Substitutions in an antibody Fv against human DDX59

The target, from the probable ATP-dependent RNA helicase DDX59: NVRQIILWVEDPAKKKKLFEILNDKKLFKPPVLVFVDCKLGADLLSEAVQKITGLKSISIHSEKSQIERKNILKGLLEGDYEVVVSTGVLGRGLDLISVRLVVNFDMPSSMDEYVHQIGRVGRLGQNGTAITFINNNSKRLFWDIAKRVKPTGSILPPQLLNSP

The starting heavy and light variable domains: VH: QVQLQESGPGLVKPSQTLSLTCTVSGYTFTDYWIHWVRQAPGQGLEWMGNINPSGGHTSYAQKFKDRLTISKDTSKNQVVLTMTNMDPVDTATYYCARLHWSMSGEYFDYWGHGTLVTVSS VL: DIVMTQTPLSLPVTPGEPASISCRASQSVSSTLAWYQQKPGQAPRLLIYDASNRATGIPPRFSGSGYGTDFTLTINNIESEDAAYYFCQQYSDYPLTFGEGTKVEIK

The site is largely helical. Target Leu40 and Leu44 form a hydrophobic patch, with charged Lys15, Lys39, Asp43 and Glu47 around it. Binder residues are marked heavy or light, and all others belong to the target. Numbering is sequential along each chain.

All structures and binding outcomes here are computed rather than measured. Each mutant is compared with the parent, the best design so far.

Would you expect heavy p.Asp31Tyr + p.Trp33His to help this binder engage the target?

Result: No, predicted engagement is about the same, and the parent stays. Heavy position 31 only grazes Lys51 either way. Heavy His33 keeps tryptophan's hydrogen bond to Glu47 and its packing against Leu44, but the smaller ring loses Asp43. The retained contacts may be the more important ones.

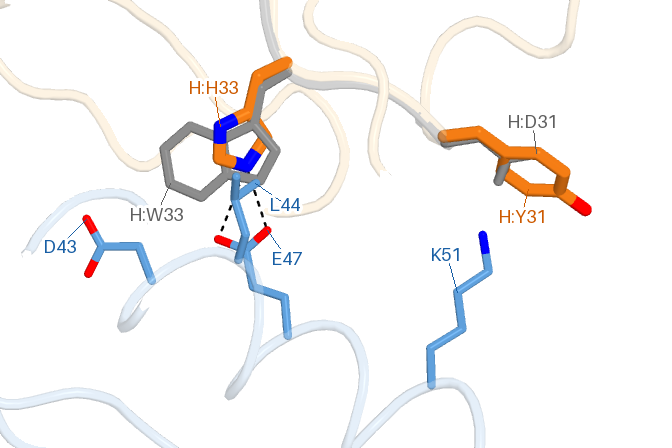
Heavy p.Asp31Tyr + p.Trp33His, with old side chains gray, new ones orange, and target Asp43, Leu44, Glu47 and Lys51 blue. The close-ups each come from a single predicted structure, whose polar contacts are dashed; the text follows the consensus of the predictions, so the two can differ.

Is heavy p.Ser102Glu positive, negative or null for affinity?

Result: Strongly negative, by prediction. Heavy Ser102 makes a backbone hydrogen bond to Lys15, whereas the mutant cannot be placed reliably on the target. The longer side chain may fit poorly in this part of CDR-H3.

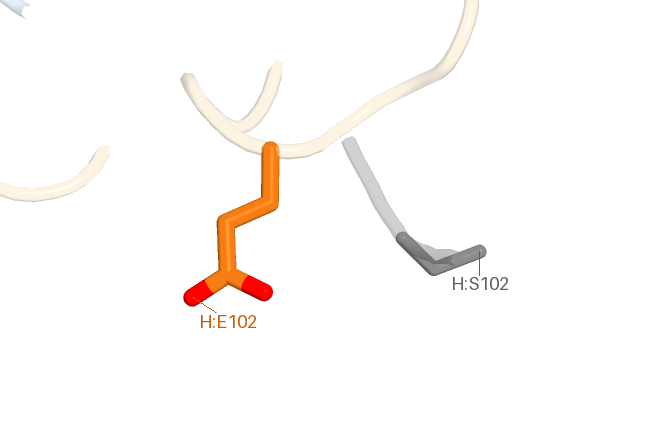
Heavy p.Ser102Glu, with the parent overlaid on the mutant's pose.

Should heavy p.Asp31Glu be considered a downgrade from the parent?

Result: No, it is modelled as a lateral move and is not kept. Despite its extra reach, glutamate still only brushes Lys51, suggesting that this position contributes little.

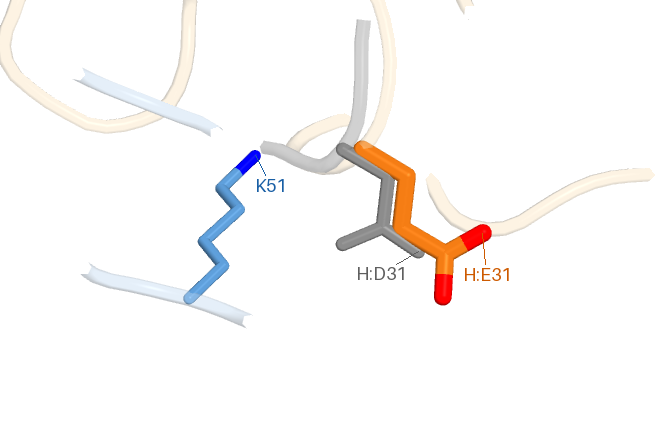
Heavy p.Asp31Glu beside target Lys51.

Would you expect heavy p.Asn50Ile + p.Ser102Asp to help engagement?

Result: Yes, it is predicted to help, and this mutant becomes the parent. Heavy Ile50 gives up asparagine's faint contact with Leu40, while heavy Asp102 preserves the backbone hydrogen bond to Lys15. A short acidic side chain may suit the neighbourhood of that lysine. Elsewhere, Leu40 gains packing from heavy Trp33 and a backbone hydrogen bond with light Ser92, but loses heavy His35. Neither substitution can be credited alone.

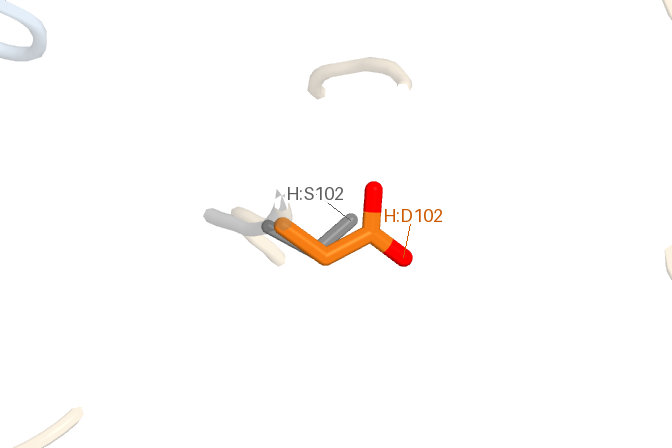
Heavy p.Ser102Asp in close-up.

How would you rate heavy p.Asn52Ile for affinity: positive, negative or null?

Result: Negative, with a large predicted loss. Heavy Asn52 in CDR-H2 hydrogen bonds to Glu47, which an isoleucine side chain cannot do. Losing that polar partner is a plausible cause, though the mutant yields no trustworthy complex to inspect.

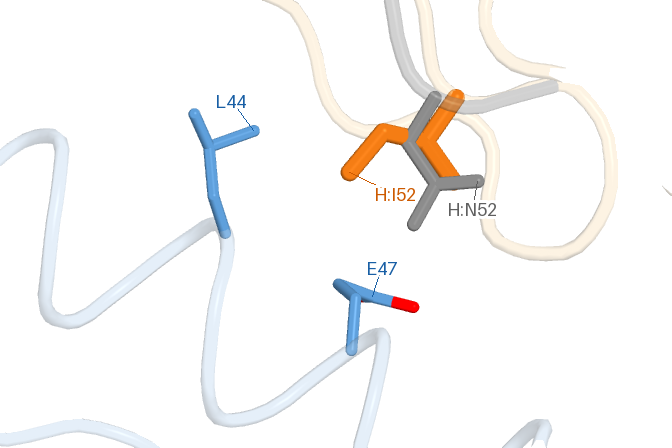
Heavy p.Asn52Ile with target Leu44 and Glu47, the parent superimposed on the mutant's pose.

Is light p.Ser31Gln a downgrade from the parent?

Result: Yes, a severe one in the prediction. Light Ser31 in CDR-L1 hydrogen bonds to Asp11. Glutamine could in principle do likewise, but its binding arrangement is uncertain, so contacts do not explain the loss.

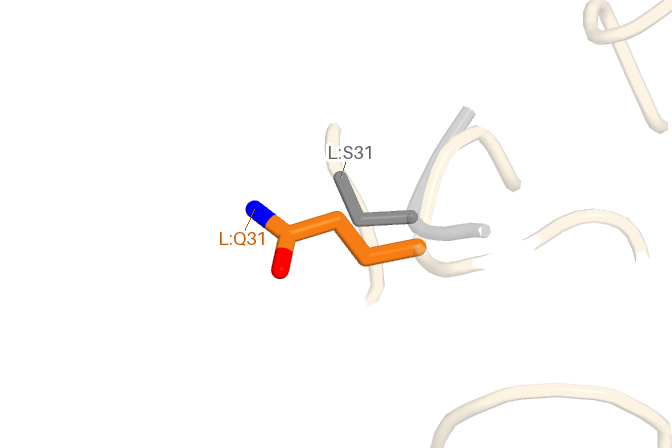
Light p.Ser31Gln, with the parent laid over the mutant's pose.

Would you expect light p.Ser31Arg to help the binder engage?

Result: Yes, predicted binding improves, and the substitution is carried forward. Where serine offered a hydrogen bond, arginine lies against Asp11 and forms salt bridges with both Asp11 and Asp106. Matching this acidic pair probably outweighs the nearby positive charge of Lys14. Heavy Gly105 also gains a backbone hydrogen bond to Lys15.

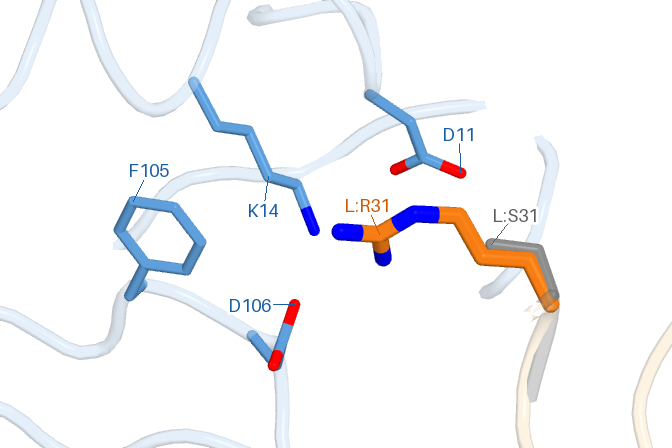
Light p.Ser31Arg among target Asp11, Lys14, Phe105 and Asp106.

Is heavy p.Asp102Met positive, negative or null for affinity?

Result: Negative, by a wide computed margin. Heavy Asp102 bonds to Lys15 through the backbone, while methionine leaves the binder without a dependable placement. Since glutamate also fares badly here, and serine and aspartate are accepted, length seems to matter more than charge.

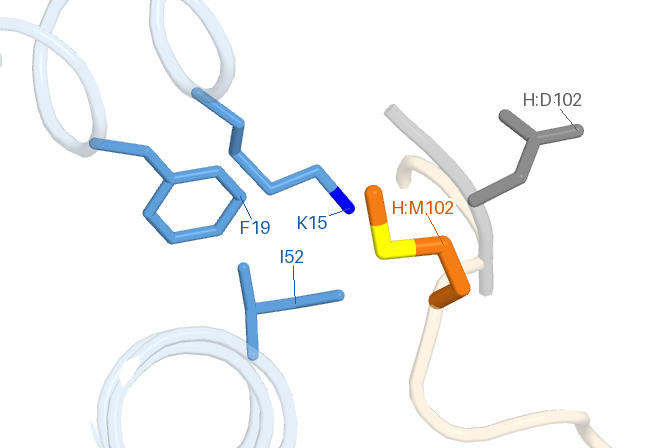
Heavy p.Asp102Met with target Lys15, Phe19 and Ile52.

Should heavy p.Asn52Arg + p.Met103Tyr count as a downgrade?

Result: Yes, a slight predicted downgrade. Heavy Arg52 rests against Glu47 without asparagine's hydrogen bond, and heavy Ser54 supplies one instead, perhaps softening the loss. Heavy Tyr103 covers Lys15 and Phe19, as methionine does. Light Ser30 also loses a hydrogen bond to Asp37, so the cost has no clear single source.

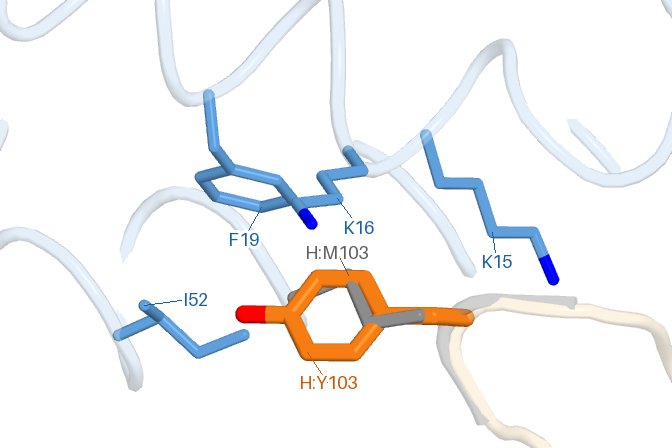
Heavy p.Met103Tyr with target Lys15, Lys16, Phe19 and Ile52.

Would heavy p.Trp101Gln + heavy p.Met103Leu + light p.Tyr91Trp help engagement?

Result: No, it is expected to hinder it. Heavy Trp101 spans Lys15, Leu44 and Ala48. Glutamine adds hydrogen bonds to Lys15 and the Leu44 backbone but loses Ala48, and heavy Leu103 keeps Phe19 while losing Lys15. Light Trp91 packs against Cys38 and Leu40, where tyrosine hardly reached Leu40. Thinner CDR-H3 packing may outweigh the gains, though the three effects cannot be separated.

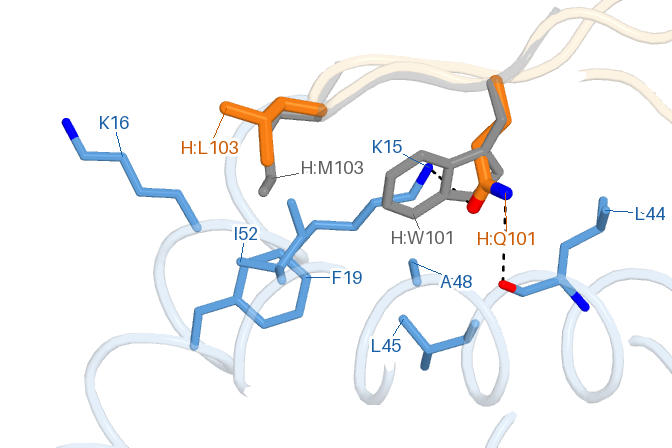
Heavy p.Trp101Gln + p.Met103Leu with target Lys15, Phe19, Leu44 and Ala48.

How does heavy p.Met103Phe + light p.Thr32Tyr + light p.Tyr91Arg rate for affinity?

Result: Positive, by prediction, making this mutant the parent. Heavy Phe103 keeps methionine's contacts with Lys15 and Phe19 and extends to Lys16 and Ile52, a surface whose hydrocarbon portions should suit a nonpolar ring. Light Tyr32 retains threonine's packing against Cys38 and adds hydrogen bonds to Asp37 and Asp106. Light Arg91 only skims Cys38 and Leu40, and light Ser92 loses its contacts with both. The two new rings look like the main contributors, but neither is tested alone.

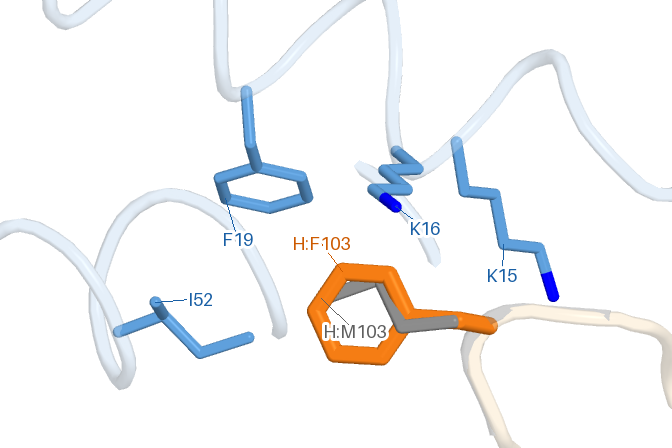
Heavy p.Met103Phe with target Lys15, Lys16, Phe19 and Ile52.

Is heavy p.Trp101Glu a downgrade from the parent?

Result: Yes, it is modelled as a downgrade. Heavy Trp101 now lies against Ile52 as well as Lys15, Leu44 and Ala48. Glutamate trades that packing for a salt bridge with Lys15 and brings its negative charge near Glu47. The ion pair apparently cannot replace broad hydrophobic coverage.

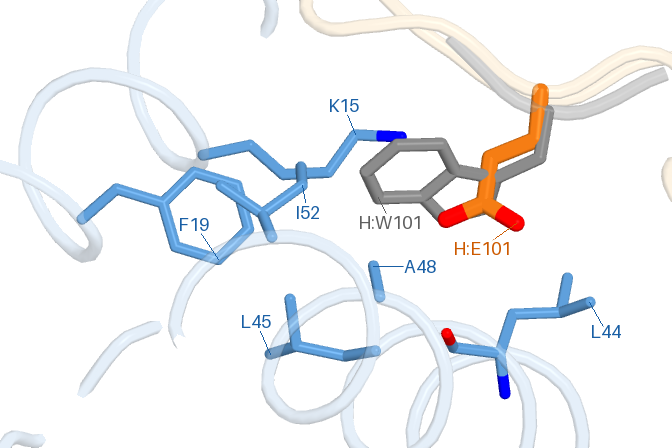
Heavy p.Trp101Glu with target Lys15, Leu44, Ala48 and Ile52.

Would you expect heavy p.Trp101Phe + light p.Asp93Tyr to help engagement?

Result: No, predicted engagement weakens. Heavy Phe101 keeps Lys15, Leu44 and Ala48 but falls short of Ile52. Light Tyr93 still touches Lys39 but cannot form aspartate's salt bridge. Hydrogen bonds from light Ser30 and light Tyr32 to Asp37 also disappear. Either substitution could be responsible.

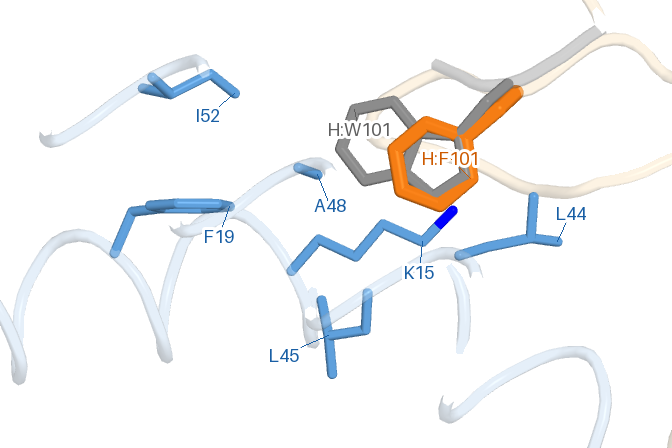
Heavy p.Trp101Phe with target Lys15, Leu44, Ala48 and Ile52.

Is heavy p.Ser54Asn + light p.Arg31Asn positive, negative or null for affinity?

Result: Essentially null, by prediction, so the parent stays. Heavy Asn54 turns a glancing contact with Glu47 into a hydrogen bond. Light Asn31 hydrogen bonds to Asp11 but gives up arginine's salt bridges, along with its proximity to Lys14. The gains and losses may cancel.

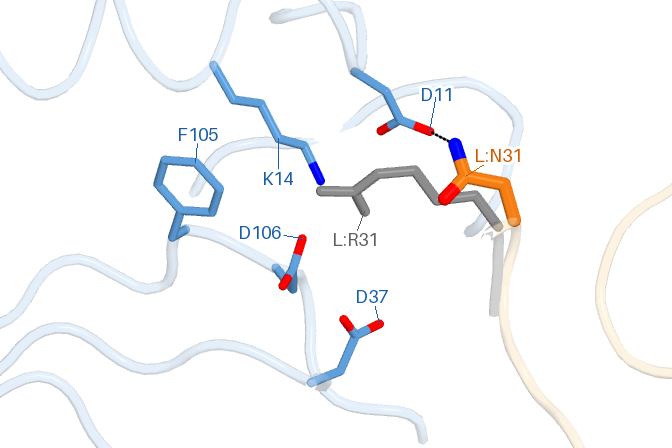
Light p.Arg31Asn with target Asp11, Lys14, Asp37 and Asp106.

The best design overall, predicted to bind far better than the start, carries heavy p.Asn50Ile + p.Ser102Asp + p.Met103Phe and light p.Ser31Arg + p.Thr32Tyr + p.Tyr91Arg.

Its sequence: VH: QVQLQESGPGLVKPSQTLSLTCTVSGYTFTDYWIHWVRQAPGQGLEWMGIINPSGGHTSYAQKFKDRLTISKDTSKNQVVLTMTNMDPVDTATYYCARLHWDFSGEYFDYWGHGTLVTVSS VL: DIVMTQTPLSLPVTPGEPASISCRASQSVSRYLAWYQQKPGQAPRLLIYDASNRATGIPPRFSGSGYGTDFTLTINNIESEDAAYYFCQQRSDYPLTFGEGTKVEIK

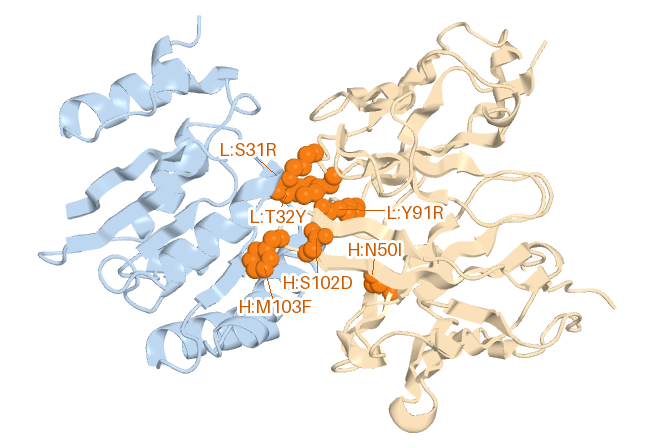
The final complex, with the target pale blue, the binder pale orange and the substituted side chains as orange spheres.

Against this target, the predictions favor large aromatic side chains in CDR-H3: heavy Trp101 across Leu44, Ala48 and Ile52, and probably heavy Phe103 against Phe19. Heavy Trp33, heavy Leu99 and light Tyr94 cover Leu40. Around that core, they favor matched polar partners: heavy Asn52 for Glu47, heavy Glu106 for Lys15, light Asp93 for Lys39, and light Arg31 with light Tyr32 for the acidic group of Asp11, Asp37 and Asp106. Heavy position 102 appears to need a short side chain, such as aspartate or serine.

The predictions argue against glutamate or methionine at heavy 102, isoleucine at heavy 52, glutamine at light 31, and smaller or charged replacements for heavy Trp101.